# Mutating a minibinder against a HEPN domain-containing protein

The target was a HEPN domain-containing protein from Rhodobacterales.

Target sequence: MANEDKYSAVGLFNYAHSYAASAIELEGSSIDATHPDAVVYYLYFHAIELYLKSYLLAYGNTAEQLRQKYGHNVRKLANACAALGLTLEDGDVQVIDLMKETDNVISSRYLRTGHHTRLPFIAFQETCYRLHEQICTKAYEKVGGQRRPVLRISKKNTLIRPHADH

Starting minibinder: MSEDEKIDELIKSIVQIGFRNPKYSKEFLKEANEVADKLEEYAKELPNNQYIVKYVMYILKKFPEMKELYERLEKLLKELNA

The two are predicted to dock like this:
Amino acid sequence: MANEDKYSAVGLFNYAHSYAASAIELEGSSIDATHPDAVVYYLYFHAIELYLKSYLLAYGNTAEQLRQKYGHNVRKLANACAALGLTLEDGDVQVIDLMKETDNVISSRYLRTGHHTRLPFIAFQETCYRLHEQICTKAYEKVGGQRRPVLRISKKNTLIRPHADH
Amino acid sequence: MSEDEKIDELIKSIVQIGFRNPKYSKEFLKEANEVADKLEEYAKELPNNQYIVKYVMYILKKFPEMKELYERLEKLLKELNA
Repeated sequence: MANEDKYSAVGLFNYAHSYAASAIELEGSSIDATHPDAVVYYLYFHAIELYLKSYLLAYGNTAEQLRQKYGHNVRKLANACAALGLTLEDGDVQVIDLMKETDNVISSRYLRTGHHTRLPFIAFQETCYRLHEQICTKAYEKVGGQRRPVLRISKKNTLIRPHADH
Repeated sequence: MSEDEKIDELIKSIVQIGFRNPKYSKEFLKEANEVADKLEEYAKELPNNQYIVKYVMYILKKFPEMKELYERLEKLLKELNA
């Protein structure tokens, strides 16, 4: 009898890509919303969490182990991924640390003041890009014949060098 | 403009400066120093801005010519954590 896991490494990876791509697109849009940035940060937070979980699934963790050992603790997830060889630059560590701190602030009292500690969207986009590029190979290791998703960098927020094309 | 928006623009500016053509190294360093001055001003006014300073230091570390600025912000980080 097959033990059907609700999650697969490639399944979570594809969802992570969908959240990251949606965050990048929404960030670049001009929607008439009262708190558009909050939605974009939520999408990036979720994308990063799912990327990290997909990596752990690809290394043989089960969905139950992820739930019991890590839950939504992105720092624990990142540490476990790094122990398995995922490369996290210092900037990625800073994004992940801020995500954990922001969760505490949102759940407490700082949200209503309009003032909070955060990083610009480009920091989250770069971390998503680096996670995507590293995790894609591992998540798709046992999947044949499928086209792999590409995470495209935002045209508005890319680190465009003004003279790079000359 | 809110303090958060000012800080976001400042970080975006430093990141964009880091990818400009190094052909103009002296102007690049001048602009980076001016942005770092603003970062120091705003970071001291806002608690928990250590994440912003750390991220800027991460960007500066990619550019050897920015070592003095990196060390300047490293000192600021120690003051913020004191």

Every structure here, and every gain, loss or tie in binding, is a computational estimate rather than a measurement.

## Helices 1 and 3 along the target's surface

The first candidate paired I11L with Y58F, and the predicted effect on binding was unfavorable. In the starting binder, Ile11 of helix 1 rested on the target's Pro120. Tyr58 of helix 3 lay against target residues Glu89, Asp90 and Gly91 and hydrogen-bonded to Glu89 and Arg130. Phenylalanine lacks the hydroxyl for such bonds, a plausible cost, but the candidate could not be placed reliably on the target.

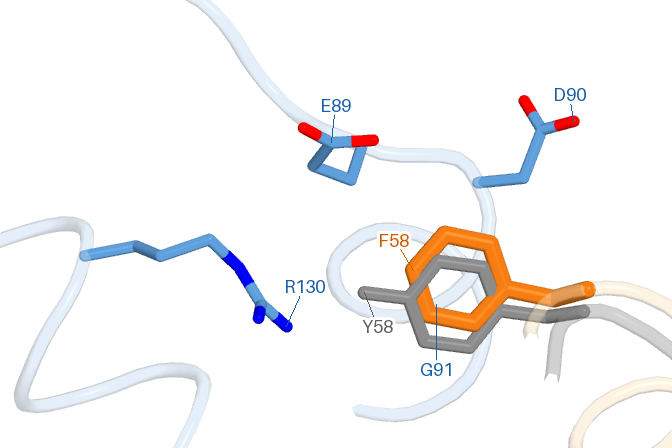
Y58F beside the target's Glu89, Asp90, Gly91 and Arg130, with the old side chain gray, the new one orange and target residues blue. These views use one predicted model apiece and draw its polar contacts as dashes; a bond that most other predictions lack is treated as absent in the text.

Next came D4A with I52V, and the modelled hold on the target tightened. Binder Asp4, in helix 1, had leaned on the target's His115, which alanine only brushed. In helix 3, Ile52 had grazed target Arg118 and Leu119, whereas valine settled against Thr117. A smaller side chain may have sat more comfortably against this loop, though either mutation could be responsible. This became the best design so far.

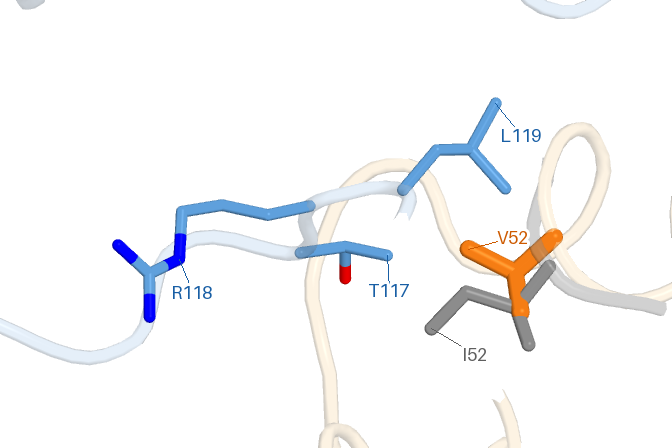
I52V near the target's Thr117, Arg118 and Leu119.

Introducing E5R and F19K brought no real shift in predicted binding. In a changed pose, binder Arg5 formed a salt bridge with target Asp37, where glutamate had made no lasting contact. Phe19 had covered the target's Ile122 and Glu126, while Lys19 lay against Ile160 and Pro162. Binder Lys12 and Val15 left target Pro120, so gains and losses perhaps cancelled. Neither mutation was kept.

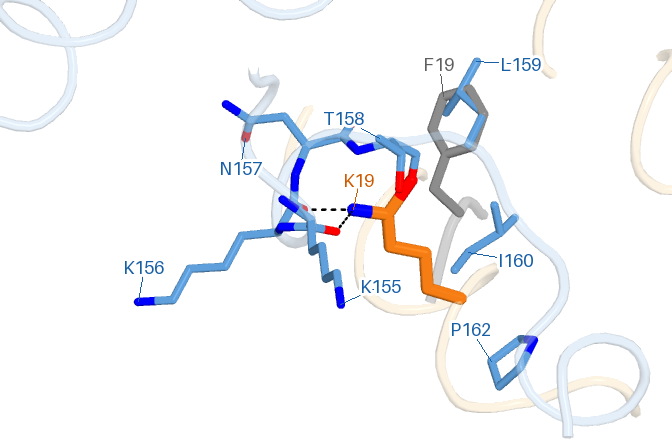
F19K near target residues Lys156, Leu159, Ile160 and Pro162, with the old binder laid onto the new pose.

## Helix 3 and the loop leading into it

The model suggested that D8P, Y51M and K54M together badly hindered recognition of the target. Binder Asp8 had formed a salt bridge with target Arg118, Tyr51 had rested on Asp97, Leu98 and Glu101, and Lys54 on Gln94. No trustworthy pose emerged. Proline removes the charge at position 8 and tends to disrupt helices, but the methionines may have contributed too.

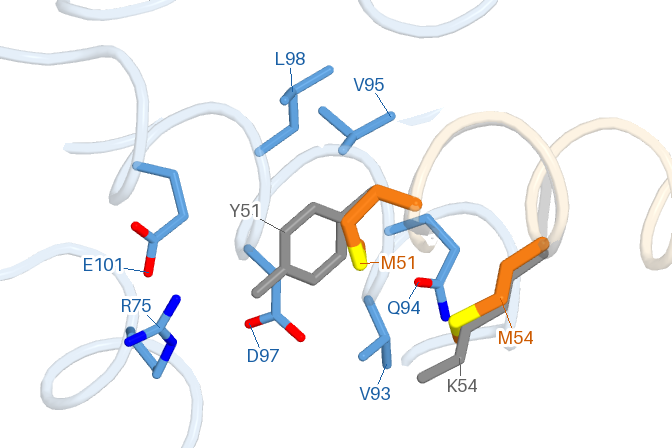
Y51M and K54M near the target's Gln94, Asp97, Leu98 and Glu101, with the variant laid onto the earlier design's pose.

N48R combined with Y58F sharply decreased the binder's predicted affinity. Asn48, in the loop before helix 3, had touched the target's Leu98 and Glu101. Arginine might seem a good partner for that glutamate, yet the complex could not be modelled with confidence. A second decline involving Y58F strengthened the suspicion that the tyrosine's hydroxyl mattered.

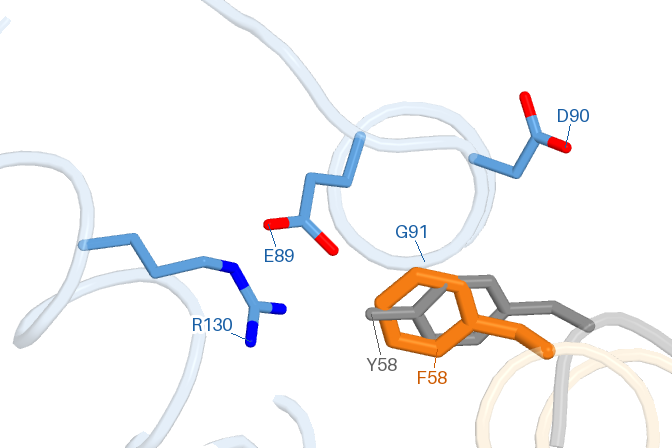
Y58F among the target's Glu89, Asp90, Gly91 and Arg130.

Y51F, Y55W and Y58H left the computed hold far looser than that of the best design so far. These replaced a row of helix 3 tyrosines, including Tyr55, which had nestled among target Gly91, Gln94, Val95, Leu119 and Ala123. All the replacements were aromatic, but no dependable pose remained, suggesting that ring size or hydroxyl groups counted somewhere along the row.

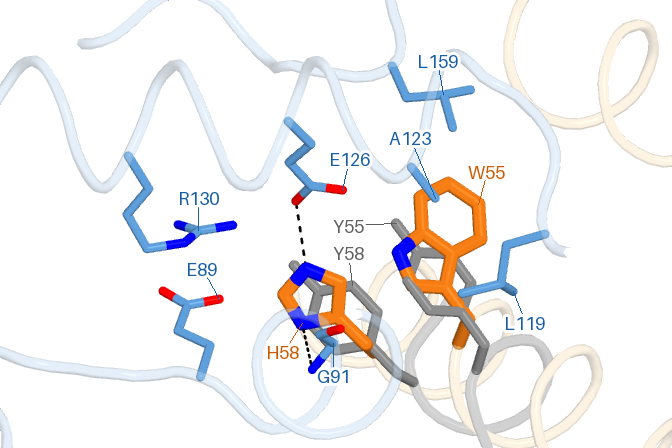
Y55W and Y58H near the target's Glu89, Gly91, Leu119, Ala123 and Arg130.

When R20K and Y51F were evaluated together, the prediction was unfavorable. Binder position 20 made no lasting contact with either side chain, and Phe51 kept the tyrosine's target neighbors, Asp97, Leu98 and Glu101. The pose moved, however, taking binder Lys12 and Val15 off target Pro120. The contacts at the mutated positions did not explain the decline.

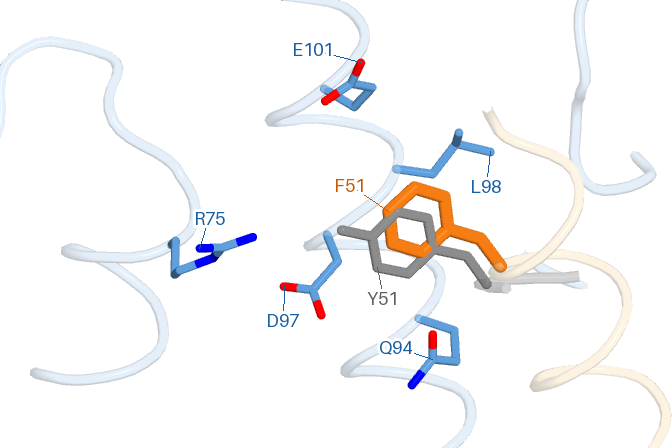
Y51F beside the target's Asp97, Leu98 and Glu101.

The mutations V52L and K54L made the modelled grip much looser. Binder Val52 had met target Thr117, and Lys54 had lain along Gln94. With leucines there, no reliable pose was found. Leucine may suit the polar glutamine less well than lysine does, which would fit the earlier K54M result, but neither candidate isolated position 54.

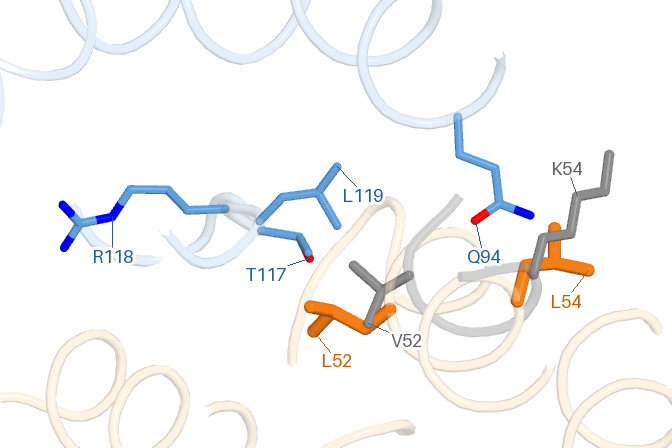
V52L and K54L near the target's Gln94, Thr117, Arg118 and Leu119.

With L46H and P47A in the binder's loop, predicted binding declined. Leu46 had only skimmed target Thr117, and histidine did no more with His116. Pro47 had pressed against target His115 and made a backbone hydrogen bond to Thr117, while alanine kept neither contact in the shifted pose. Proline's rigidity may have held the loop in position.

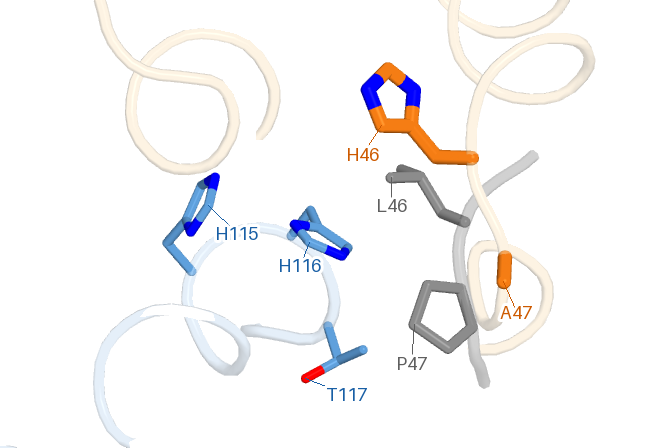
P47A and L46H beside the target's His115, His116 and Thr117.

## Helix 1 and the region around the target's Pro120

According to the model, Q16A, F19M and Y51N hindered recognition. Binder Ala16 lost the glutamine's faint contact with target Ile122, and Met19 lay on Pro162 instead of Ile122 and Glu126. Asn51 retained only Leu98 of the tyrosine's target partners. Helix 1 found new hydrogen bonds as the binder moved, but these apparently did not offset the lost packing, including that of Lys12 and Val15 on target Pro120.

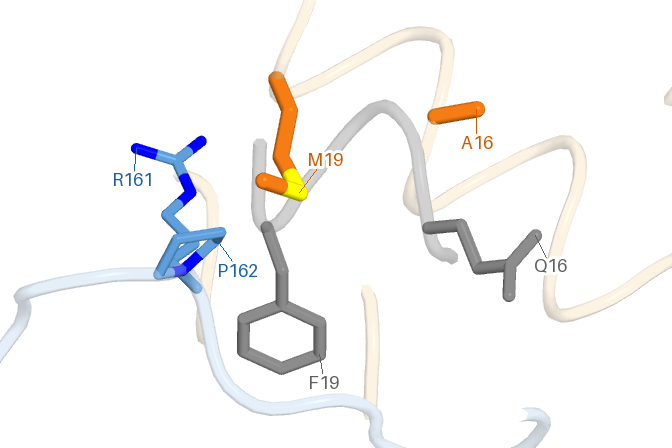
F19M and Q16A, with the target's Arg161 and Pro162 drawn and the old binder laid onto the new pose.

Together, E5R, K12T and V52Y increased the binder's predicted affinity. Where Val52 had touched target Thr117, Tyr52 hydrogen-bonded to Arg118 and lay against both it and Pro120. A ring tipped with a hydroxyl plausibly suits this mix of polar and nonpolar surface. The pose shifted, with binder Thr12 on target Ile122 rather than the lysine's Pro120, and Arg5 just reaching Ile160, Arg161 and Pro162. Credit could not be divided, and all three mutations entered the new best design so far.

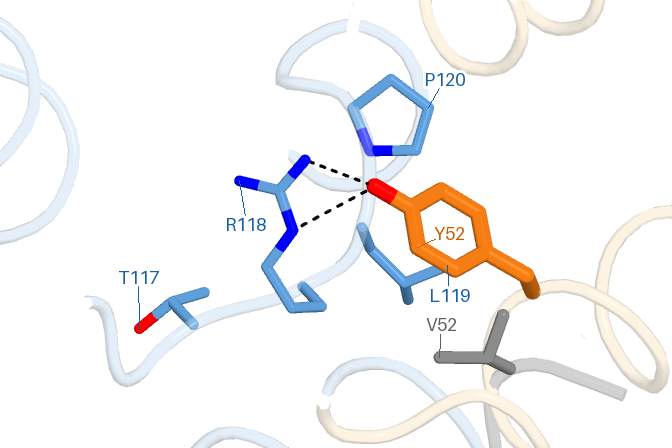
V52Y against the target's Thr117, Arg118, Leu119 and Pro120.

G18P and F19K left the computed hold tighter than in that design. Binder position 18 had no stable target contact before or after, and Lys19 only grazed target Leu159, giving up the phenylalanine's contact with Glu126. The benefit seemed indirect, with proline perhaps reshaping the end of helix 1. In the new pose, binder Ser2 hydrogen-bonded to target Asp37 and Ala4 tucked against Pro120 and Phe121, although Asp8 lost its salt bridge to Arg118. Both mutations were carried forward.

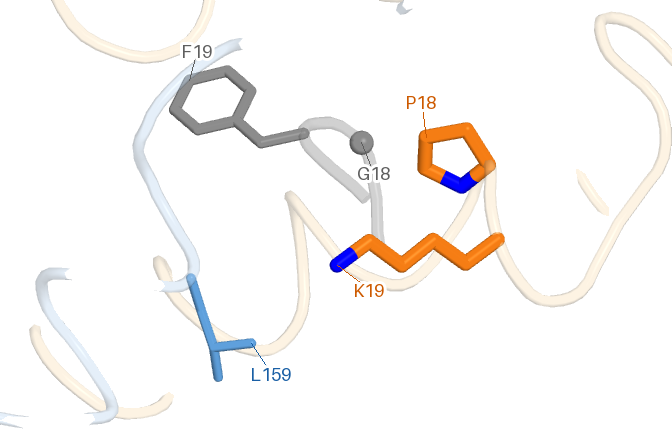
F19K and G18P, with the target's Leu159 drawn and the old binder laid onto the new pose.

## The aromatic face of helix 3 and its neighbors

For R5M with Y51F, the predicted verdict was strongly unfavorable. In the best design so far, binder Arg5 formed a salt bridge with target Asp37, hydrogen-bonded to the backbone of Glu27 and rested on Phe121. Uncharged methionine kept none of this. Phe51 stayed on target Leu98 and Glu101 but lost Arg118, Leu119 and the tyrosine's hydrogen bond to Glu101. Each mutation removed a polar link to an acidic residue, so both may have hurt.

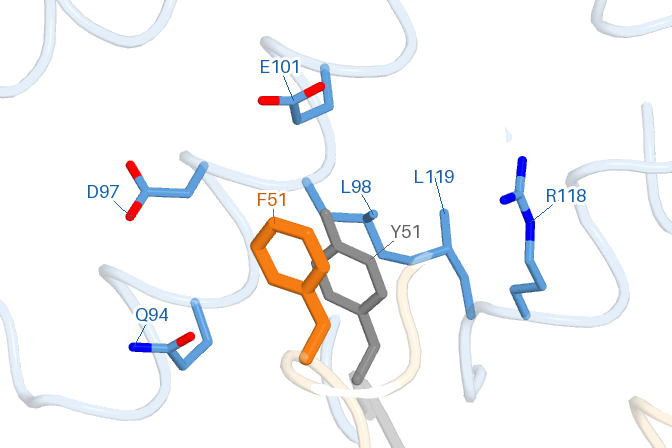
Y51F near the target's Leu98, Glu101, Arg118 and Leu119.

Under A4V, Y52W and F63S, the expected hold became far looser. Binder Val4 lost the alanine's seat on target Pro120 and Phe121. Tyr52 had hydrogen-bonded to the backbone of target Thr117 and packed along Arg118, Leu119 and Pro120, which tryptophan merely skimmed. Ser63, in a binder loop, lost a marginal contact with target Ile160. The pose moved, possibly because valine and tryptophan were too bulky for their sites.

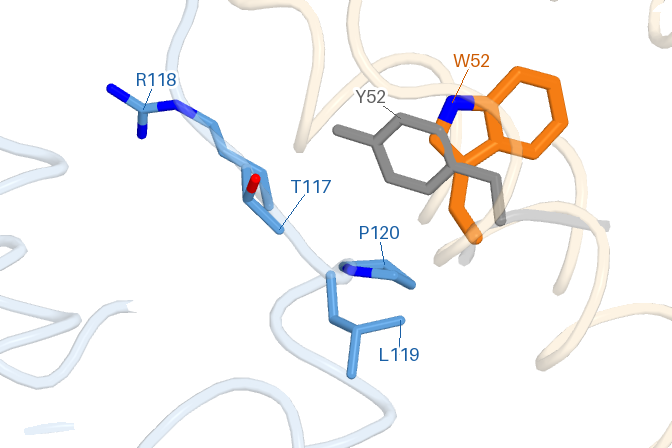
Y52W beside the target's Thr117, Arg118, Leu119 and Pro120.

Introducing K23S and Y55W produced a steep decline in predicted binding. Binder loop position 23 had no steady contact either way. Trp55 kept the tyrosine's packing on target Gly91, Leu119, Pro120 and Ala123 and added Ile122. But the binder shifted, and its Ser2 and Ala4 lost their target contacts. The larger ring may have gained local contact at the expense of the overall fit.

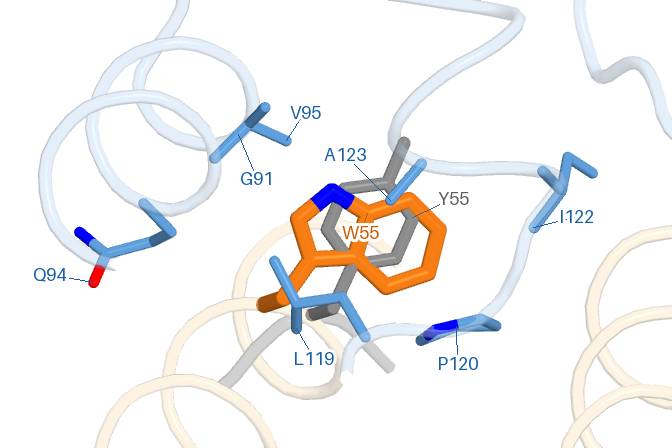
Y55W among the target's Gly91, Gln94, Leu119, Pro120, Ile122 and Ala123.

The model indicated that E3Y and K62E greatly impaired recognition. Binder position 3 never engaged the target steadily. Lys62, in helix 3, had formed a salt bridge with target Glu89 and touched Pro162, despite the like charge of nearby Arg130. Glu62 lost these contacts, probably repelled by Glu89. A new salt bridge from binder Lys61 to target Asp90 evidently did not compensate.

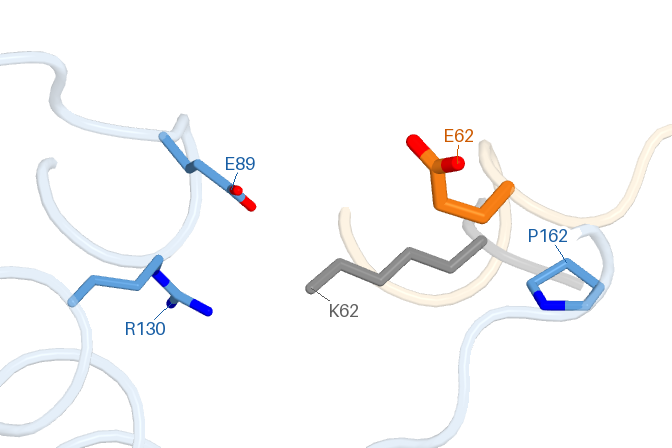
K62E near the target's Glu89, Arg130 and Pro162.

## Position 8 in helix 1

The combination of D8N, P47I and F63Y decreased predicted affinity. Binder Asp8, though close to the target's acidic Glu27, had made a salt bridge with Lys156 and hydrogen bonds to the backbone of Phe121 and Ile122. Neutral Asn8 kept only the Phe121 bond and contact with Pro120. Binder positions 47 and 63 lost what had been faint contacts, and the pose shifted. The missing charge was a likely contributor.

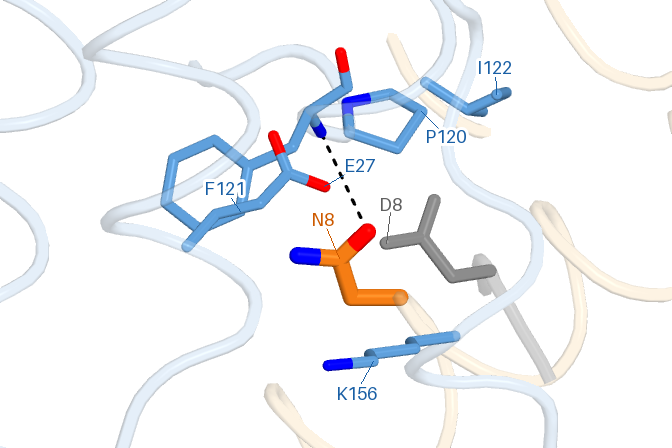
D8N near the target's Glu27, Pro120, Phe121, Ile122 and Lys156.

D8L and V53I left the modelled hold much looser than in the best design so far. Binder position 53, in helix 3, had no lasting target contact as either residue. Leucine at position 8 could supply neither a charge nor side-chain hydrogen bonds, and it disengaged as the pose changed, along with binder Ser2 and Ala4. The steeper decline than with Asn8 fitted a need for polar chemistry here, although the accompanying mutations differed.

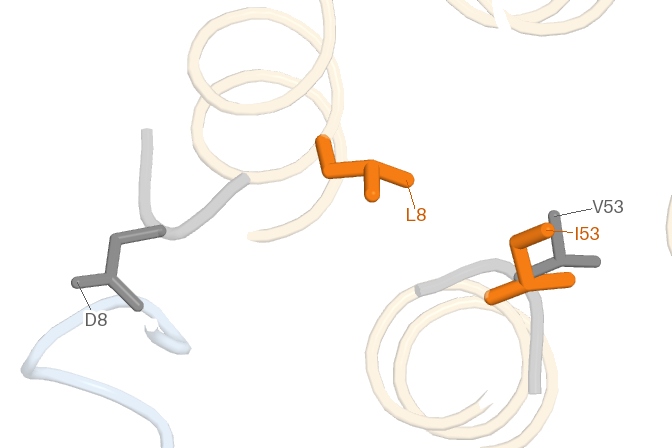
D8L and V53I, with the old binder laid onto the new pose and no target residue close enough to draw.

## What this target wants from a binder

The best design overall emerged with G18P and F19K, and also differed from the start by D4A, E5R, K12T and I52Y. It had a confidently modelled interface and was predicted to bind far better than the starting design.

Final sequence: MSEARKIDELITSIVQIPKRNPKYSKEFLKEANEVADKLEEYAKELPNNQYYVKYVMYILKKFPEMKELYERLEKLLKELNA

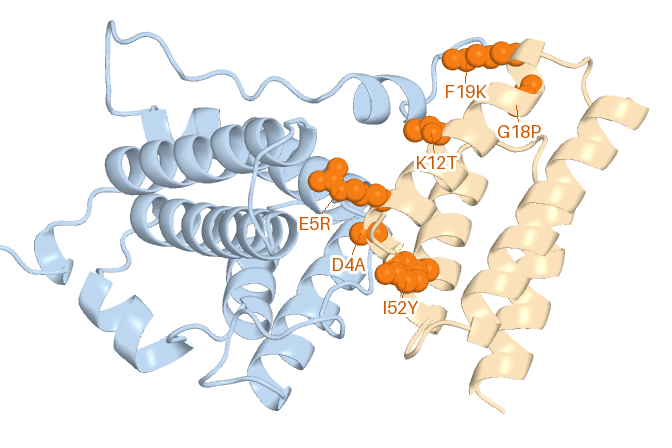
The final complex, with the target pale blue, the binder pale orange and side chains that differ from the start as orange spheres.

Mutations were always tested in groups, so preferences at individual positions remain inferences. In the binder's helix 1, the predictions favored a small alanine at position 4 against target Pro120 and Phe121, a positive arginine at 5 for Asp37, and an aspartate at 8 for Lys156 and the backbone of Phe121 and Ile122. Binder Ile7 and Ile11 added nonpolar packing on target Pro120. The Pro18 and Lys19 pair seemed to help through the pose.

In helix 3, the predictions favored tyrosines: Tyr51 toward target Leu98 and Glu101, Tyr52 along Thr117 to Pro120, Tyr55 among Gly91, Leu119 and Ala123, and Tyr58 bonding to Glu89 and Arg130. They also favored keeping binder Lys54 beside target Gln94 and a positive charge at 62 facing Glu89.

They weighed against removing the hydroxyls at binder positions 51 and 58, enlarging 52 or 55 to tryptophan, adding bulk at 4, neutralizing 5 or 8, replacing Pro47, and reversing the charge at 62.